# Substitutions in an antibody Fv against a ThiS family protein

The target is a ThiS family protein from Pseudomonas: MPQIIIASQFADLTNGRKTWALPCANALQLMEGLRVDEPLLYSAIVEGDYRLKPFISLVIDDIPYADEEQWSEIPLNAHSTALIISAVAGG

The starting Fv, numbered sequentially along each chain: VH: EVQLVQSGAEVKKPGESLKISCKGSGYNFIINYIAWVRQMPGKGLEWMGMIYPFFNVARYSPSFQGQVTISADKSITTAYLQWSSLKASDTAMYYCARGNFGYDKAYLYWGQGTLVTVSS VL: DIVMTQTPLSSPVTLGQPASISCRSSQSLRRPKKNNLLSWLQQRPGQPPRLLIYKASDRFSGVPDRFSGSGAGTDFTLKISRVEAEDVGVYYCMQTYQNPKTFGGGTKVEIK

In silico complex, binder last:
Amino acid sequence: MPQIIIASQFADLTNGRKTWALPCANALQLMEGLRVDEPLLYSAIVEGDYRLKPFISLVIDDIPYADEEQWSEIPLNAHSTALIISAVAGG
Amino acid sequence: EVQLVQSGAEVKKPGESLKISCKGSGYNFIINYIAWVRQMPGKGLEWMGMIYPFFNVARYSPSFQGQVTISADKSITTAYLQWSSLKASDTAMYYCARGNFGYDKAYLYWGQGTLVTVSS
Amino acid sequence: DIVMTQTPLSSPVTLGQPASISCRSSQSLRRPKKNNLLSWLQQRPGQPPRLLIYKASDRFSGVPDRFSGSGAGTDFTLKISRVEAEDVGVYYCMQTYQNPKTFGGGTKVEIK
């Protein structure tokens, strides 16, 4: 399954969990999975209509995505890594 | 300037353990990742896996999962590749390379390589 | 895993003549913003690899303009317009589209 990794600043929103597996085949399913499974994290990083908040990046297999309208066209596979980071938190 | 400096060449026997290192400098070690690449004698390049040192998360190519351990010590900006029990088929050159999330110029910087020779 | 197939395996060229290297991927390397996540690396004898081209056609800063990359989807080409002695080495294509990252088998360029 794809592996989710979050910056430590978000860990309080996931009960201290920084990495976990989330079944998804594309970034839209990833976003939907986060909304269901991790609603506090989702609220912290997404503003309506699956738009990432300013300074939030979703990095899938090392490719950054921030201002996307077509999440369903970004694939993930069982070896994929999805990293959620903030430019503010990165320093 | 960005530098990746690897530990020196190793001559080992089958069954011995080994841990080689890749020390990074001149960049933010925390927000980048380090990949390990194997090159067997006279052969091409093979991506073994990588580590995000800030998150302490390693990911492996399926061919290398369970065969090696990738780790990092962010306090000394160093990534490691280690074997618990070497085989003769582990004889190869091992490179570390810097990956960069956020931009598509990954694998711009490479270490000088560490030659590992495993023979009885 | 994405299989990367390079041809030819060896490309002996006369000094000053062009060289052309082909790379084919087992699936499309294009992401939604039309990025083709294919890189070209050069490995000179006795040296580590070095990045030449990324996103199929973008030359990294400081790489001579005699190197050019082209292609999209599954078919990619690296061209050297005028091979110089310093261009001797092995060239690899590499997909950075997804994990695990994978390389082509390499193409040896040498002066004949």

All structures and binding effects here are computed predictions, not measurements.

## Mutant 1

VH D104 has no steady target contact. With D to M at position 104, does the binder hold on any differently?

Yes, it is predicted to hold far better and becomes the running best. VH M104 makes no steady contact either. Elsewhere, VH R59 gains packing against target T81 and VL R31 against target I63, while hydrogen bonds to target D62 and H79 disappear. These shifts do not clearly explain the gain.

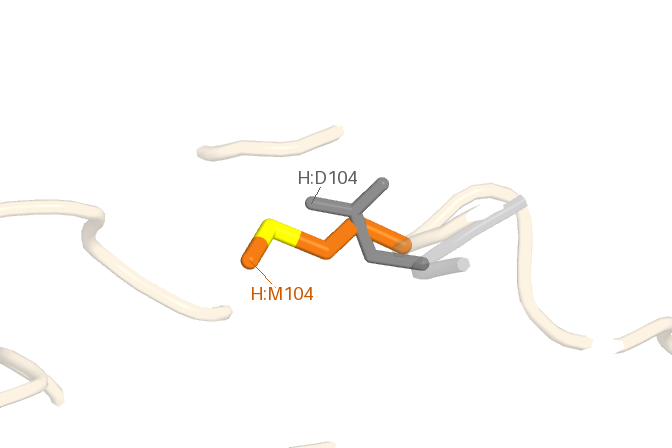
D to M at VH position 104, with no target residue near enough to draw; close-ups show old side chains gray, new ones orange and target residues blue. Throughout, dashed lines are the polar contacts of just the one model drawn; only those that persist from model to model count as bonds in the text.

## Mutant 2

VH V57 touches target I5 and T19; VL K101 hydrogen-bonds to target D61's backbone and salt-bridges target D62. Do V to I at VH position 57 and K to R at VL position 101 leave affinity intact?

No, predicted affinity drops sharply. No reliable complex emerges, perhaps because one or both larger side chains fit poorly.

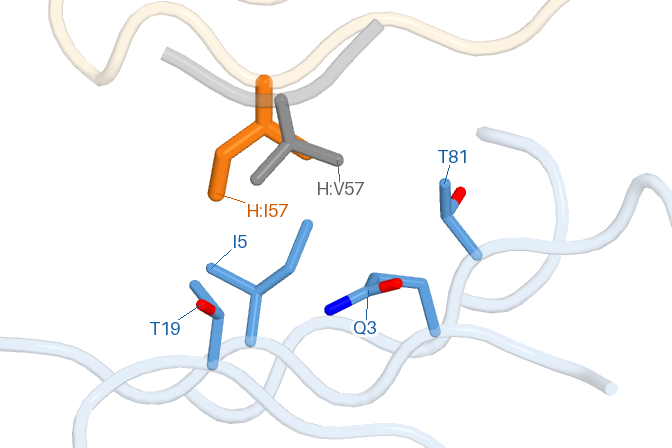
V to I at VH position 57, overlaid on the earlier pose beside target Q3, I5, T19 and T81.

## Mutant 3

VH Y33 touches target D62; VH Y52 hydrogen-bonds to it and touches target I5 and T81. Suppose VH takes Y to R at position 33 and Y to H at position 52. What happens to binding?

It probably weakens greatly, with no dependable placement on the target. Either tyrosine's packing may be hard to replace.

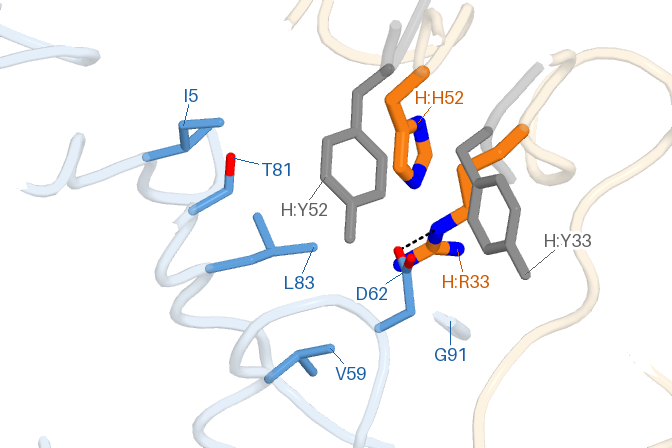
Y to R at VH position 33 and Y to H at 52, with target I5, D62 and T81.

## Mutant 4

VL P100 rests against target H79. If we swap P to Y at position 100, does the hold change?

Yes, the modelled hold is far weaker, and the bound arrangement becomes uncertain. Proline's compact ring may shape this loop to fit target H79.

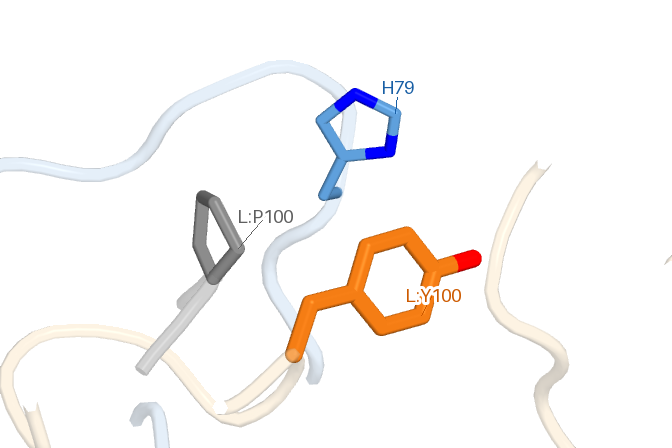
P to Y at VL position 100, with target H79.

## Mutant 5

VH R59 hydrogen-bonds to the target backbone at M1 and A78 and touches target Q3, H79 and T81. Does R to K at position 59 preserve affinity?

No, predicted affinity drops. Lysine keeps only the contact with target T81, suggesting that arginine's reach and branched hydrogen-bond donors matter beyond its charge.

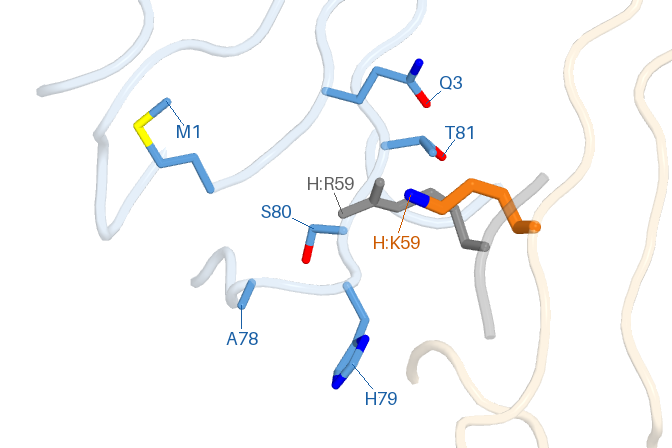
R to K at VH position 59, with target M1, Q3, A78, H79 and T81.

## Mutant 6

VH V57 touches target I5 and T19, and VH F101 target V59 and L83. Suppose VH takes V to L at position 57 and F to M at position 101. How does binding respond?

It probably weakens. Leucine retains only target I5, while methionine keeps both partners and adds target D62. Altered shape at either site could be responsible.

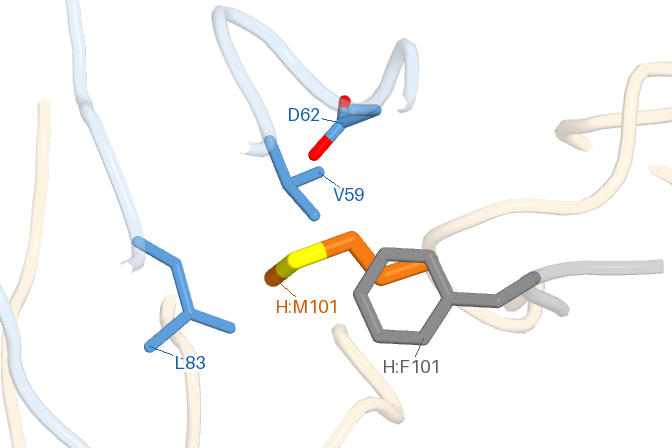
F to M at VH position 101, with target V59, D62 and L83.

## Mutant 7

VH K105 lacks a steady target partner. With K to G at position 105, does the binder hold differently?

Yes, it is predicted to hold better and becomes the running best. Glycine just grazes target D62, which VH Y52 now also packs against, and VH R59 trades packing for a hydrogen bond at target T81. Removing the side chain may let the loop settle.

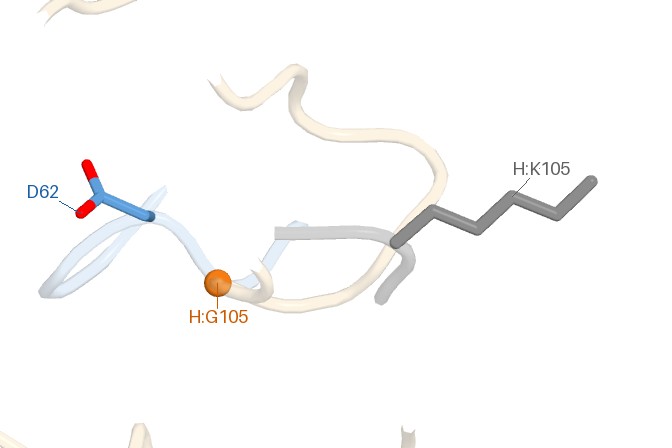
K to G at VH position 105 beside target D62, with the old binder overlaid on the new pose.

## Mutant 8

VH F55 touches target I5 and L83; VH F101 now covers target V59, D62, P64, L83 and I85. Do F to E at position 55 and F to L at position 101 leave affinity intact?

No, computed affinity falls. Glutamate keeps target I5 and leucine target V59 and D62, but neither reaches target L83. Thinner coverage of this hydrophobic patch may contribute.

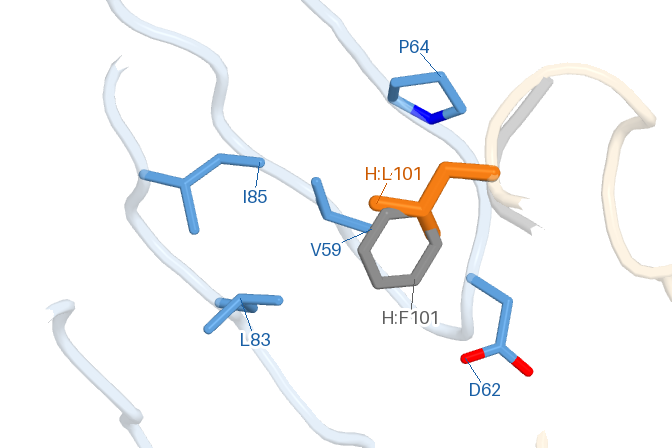
F to L at VH position 101, with target V59, D62 and L83.

## Mutant 9

VL L37 lies against target I63. Suppose we introduce L to W at position 37. What happens to binding?

It likely weakens greatly. No convincing complex forms, possibly because tryptophan is too bulky here.

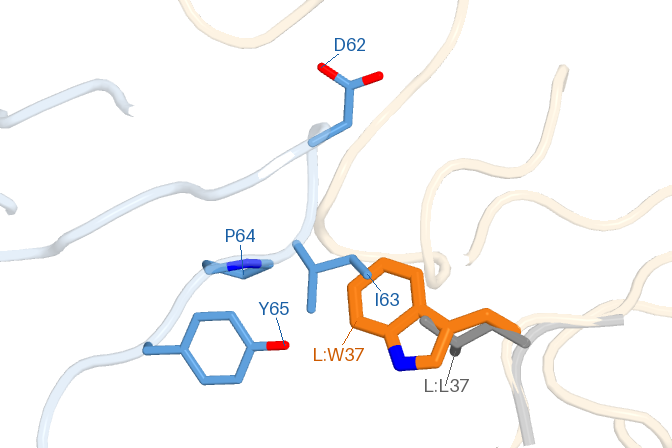
L to W at VL position 37, overlaid on the earlier pose beside target I63, P64 and Y65.

## Mutant 10

VH M104 now touches target I63 and P64, and VH G105 grazes target D62. With M to Y at position 104 and G to V at position 105, does the hold change?

Yes, the predicted hold is far weaker. Tyrosine keeps both contacts, valine makes no steady one, and VL N99 loses target D61. Added bulk at either position may distort the loop.

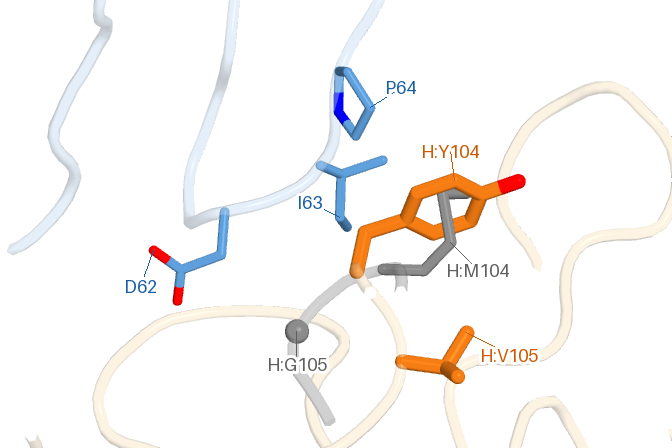
M to Y at VH position 104 and G to V at 105, with target D62, I63 and P64.

## Mutant 11

VH Y52 contacts target I5, D62, T81 and L83; VH F101 covers the patch around target V59. Does affinity survive Y to E at position 52 and F to M at position 101?

No, predicted affinity falls steeply, leaving no trustworthy pose. Glutamate may repel target D62, though its effect is not isolated.

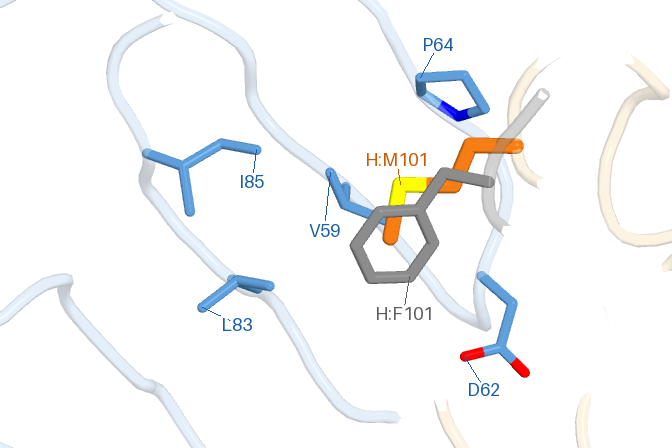
F to M at VH position 101, with target V59, P64 and L83.

## Mutant 12

VH F101 covers that same patch, and VL P100 touches target H79. Suppose we introduce F to Y at VH position 101 and P to L at VL position 100. How does binding fare?

It probably weakens greatly. Tyrosine loses target D62 and P64, leucine has no steady partner, and VL N99 loses its backbone hydrogen bond to target N77. Mutant 4 makes proline's removal a plausible contributor.

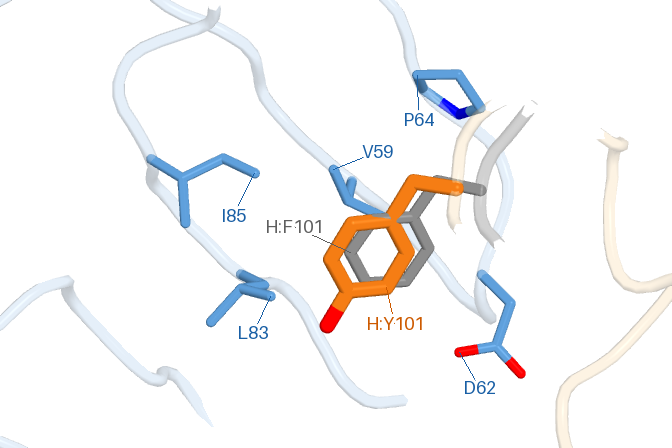
F to Y at VH position 101, with target V59, L83 and I85.

## Mutant 13

VL Y97 touches target P75, while VH F101 spans its patch. With F to V at VH position 101 and Y to K at VL position 97, does the binder hold differently?

Not really; the predicted hold is about the same, and the running best stays. Valine keeps target V59 and P64, and lysine brushes target D61 and I63. A smaller nonpolar residue apparently can serve at VH 101, at least in this pairing.

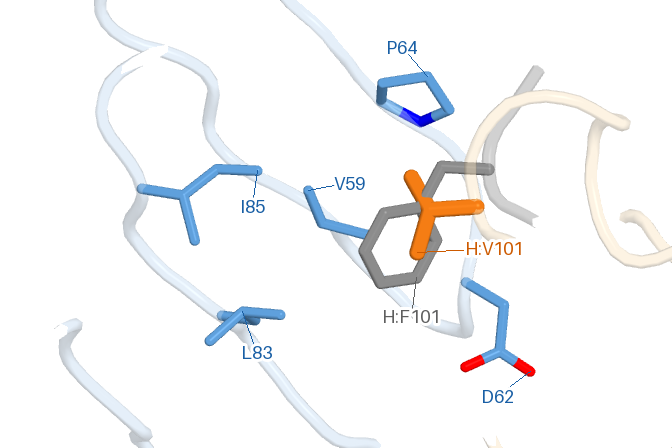
F to V at VH position 101, with target V59, P64 and L83.

## Mutant 14

VH F101 touches target V59, D62, P64, L83 and I85. Does F to E at position 101 leave affinity intact?

No, computed affinity drops sharply. Glutamate only skims target P64. Its negative charge probably suits neither the hydrophobic patch nor target D62.

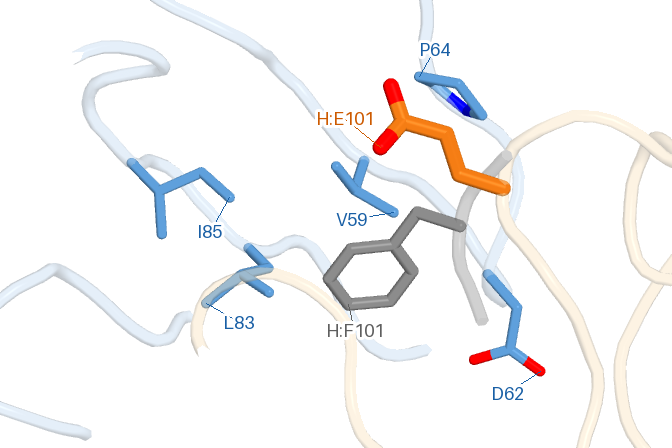
F to E at VH position 101, with target V59, D62 and P64.

## Mutant 15

VH Y52 hydrogen-bonds to target D62 amid its packing contacts, and VH R59 to target T81 and the target backbone at A78 and S80. Suppose we introduce Y to M at position 52 and R to Y at position 59. What happens to binding?

It likely becomes far weaker, with no reliable bound structure. The replacements probably cannot rebuild that hydrogen-bond network.

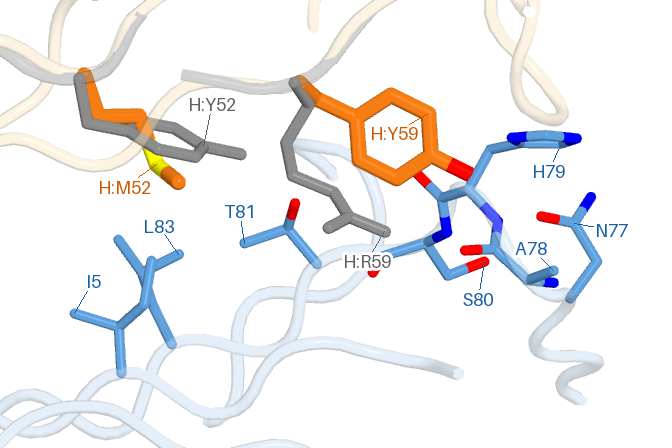
Y to M at VH position 52 and R to Y at 59, overlaid on the earlier pose beside target I5, A78, H79 and T81.

## Mutant 16

Neither VH I31 nor VL N35 steadily touches the target. With I to S at VH position 31 and N to G at VL position 35, does the hold change?

Yes, the modelled hold improves, making this the running best. Neither new residue makes steady contact, but VL K34 reaches target I63 as VH M104 leaves it, and VH Y52 hydrogen-bonds to target T81. The benefit may come from loop adjustment.

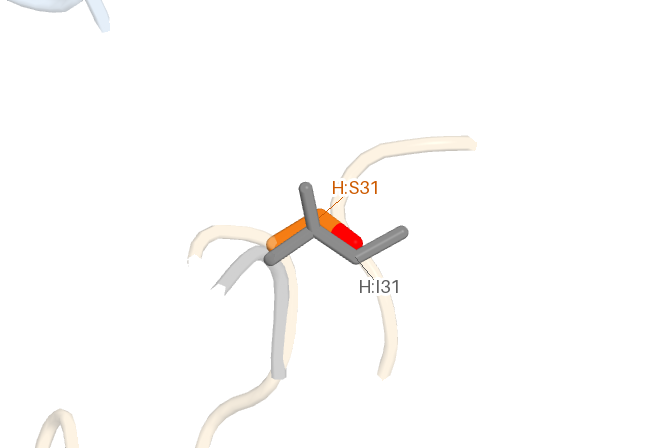
I to S at VH position 31, with no target residue near enough to draw.

## Mutant 17

VH I30 touches target I85; VH L108 has no steady partner. Do I to E at position 30 and L to P at position 108 leave affinity unchanged?

No, predicted affinity actually increases, and this becomes the running best. Glutamate still touches target I85, and proline makes no steady contact. The contacts do not explain the gain.

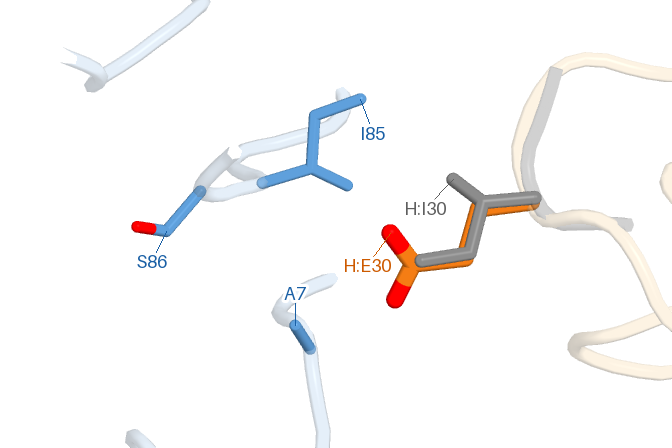
I to E at VH position 30, with target A7, I85 and S86.

## What this target wants

The overall best combines mutants 1, 7, 16 and 17 and is predicted to bind far better than the start: VH: EVQLVQSGAEVKKPGESLKISCKGSGYNFESNYIAWVRQMPGKGLEWMGMIYPFFNVARYSPSFQGQVTISADKSITTAYLQWSSLKASDTAMYYCARGNFGYMGAYPYWGQGTLVTVSS VL: DIVMTQTPLSSPVTLGQPASISCRSSQSLRRPKKGNLLSWLQQRPGQPPRLLIYKASDRFSGVPDRFSGSGAGTDFTLKISRVEAEDVGVYYCMQTYQNPKTFGGGTKVEIK

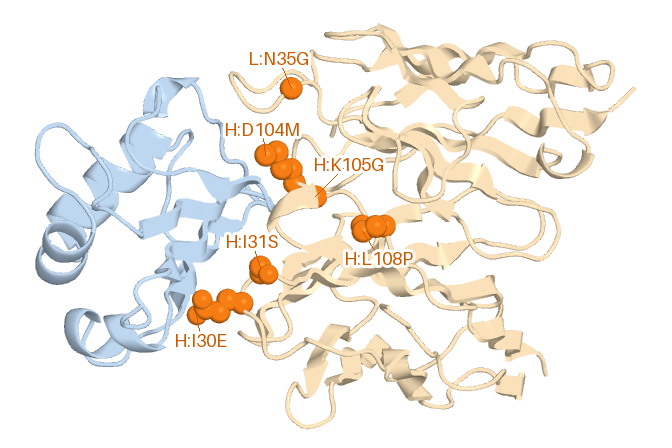
The final complex, target pale blue and binder pale orange, with side chains that differ from the start as orange spheres.

The predictions favor nonpolar coverage of target I5, V59 and L83 by VH F55, V57 and F101, although VH 101 may not need a ring. Around target D61 and D62, they favor hydrogen bonding from VH Y52 and VL N99 and positive charge from VL K101. Near target H79, they favor arginine at VH 59 and proline at VL 100, and against target I63, leucine at VL 37.

They also favor VH M104 and G105, plus two pairs whose members are not tested separately: VH S31 with VL G35, and VH E30 with VH P108. They disfavor glutamate at VH 101, lysine at VH 59, bulky aromatics at VL 37 or 100, and every tested pairing that replaces VH Y52.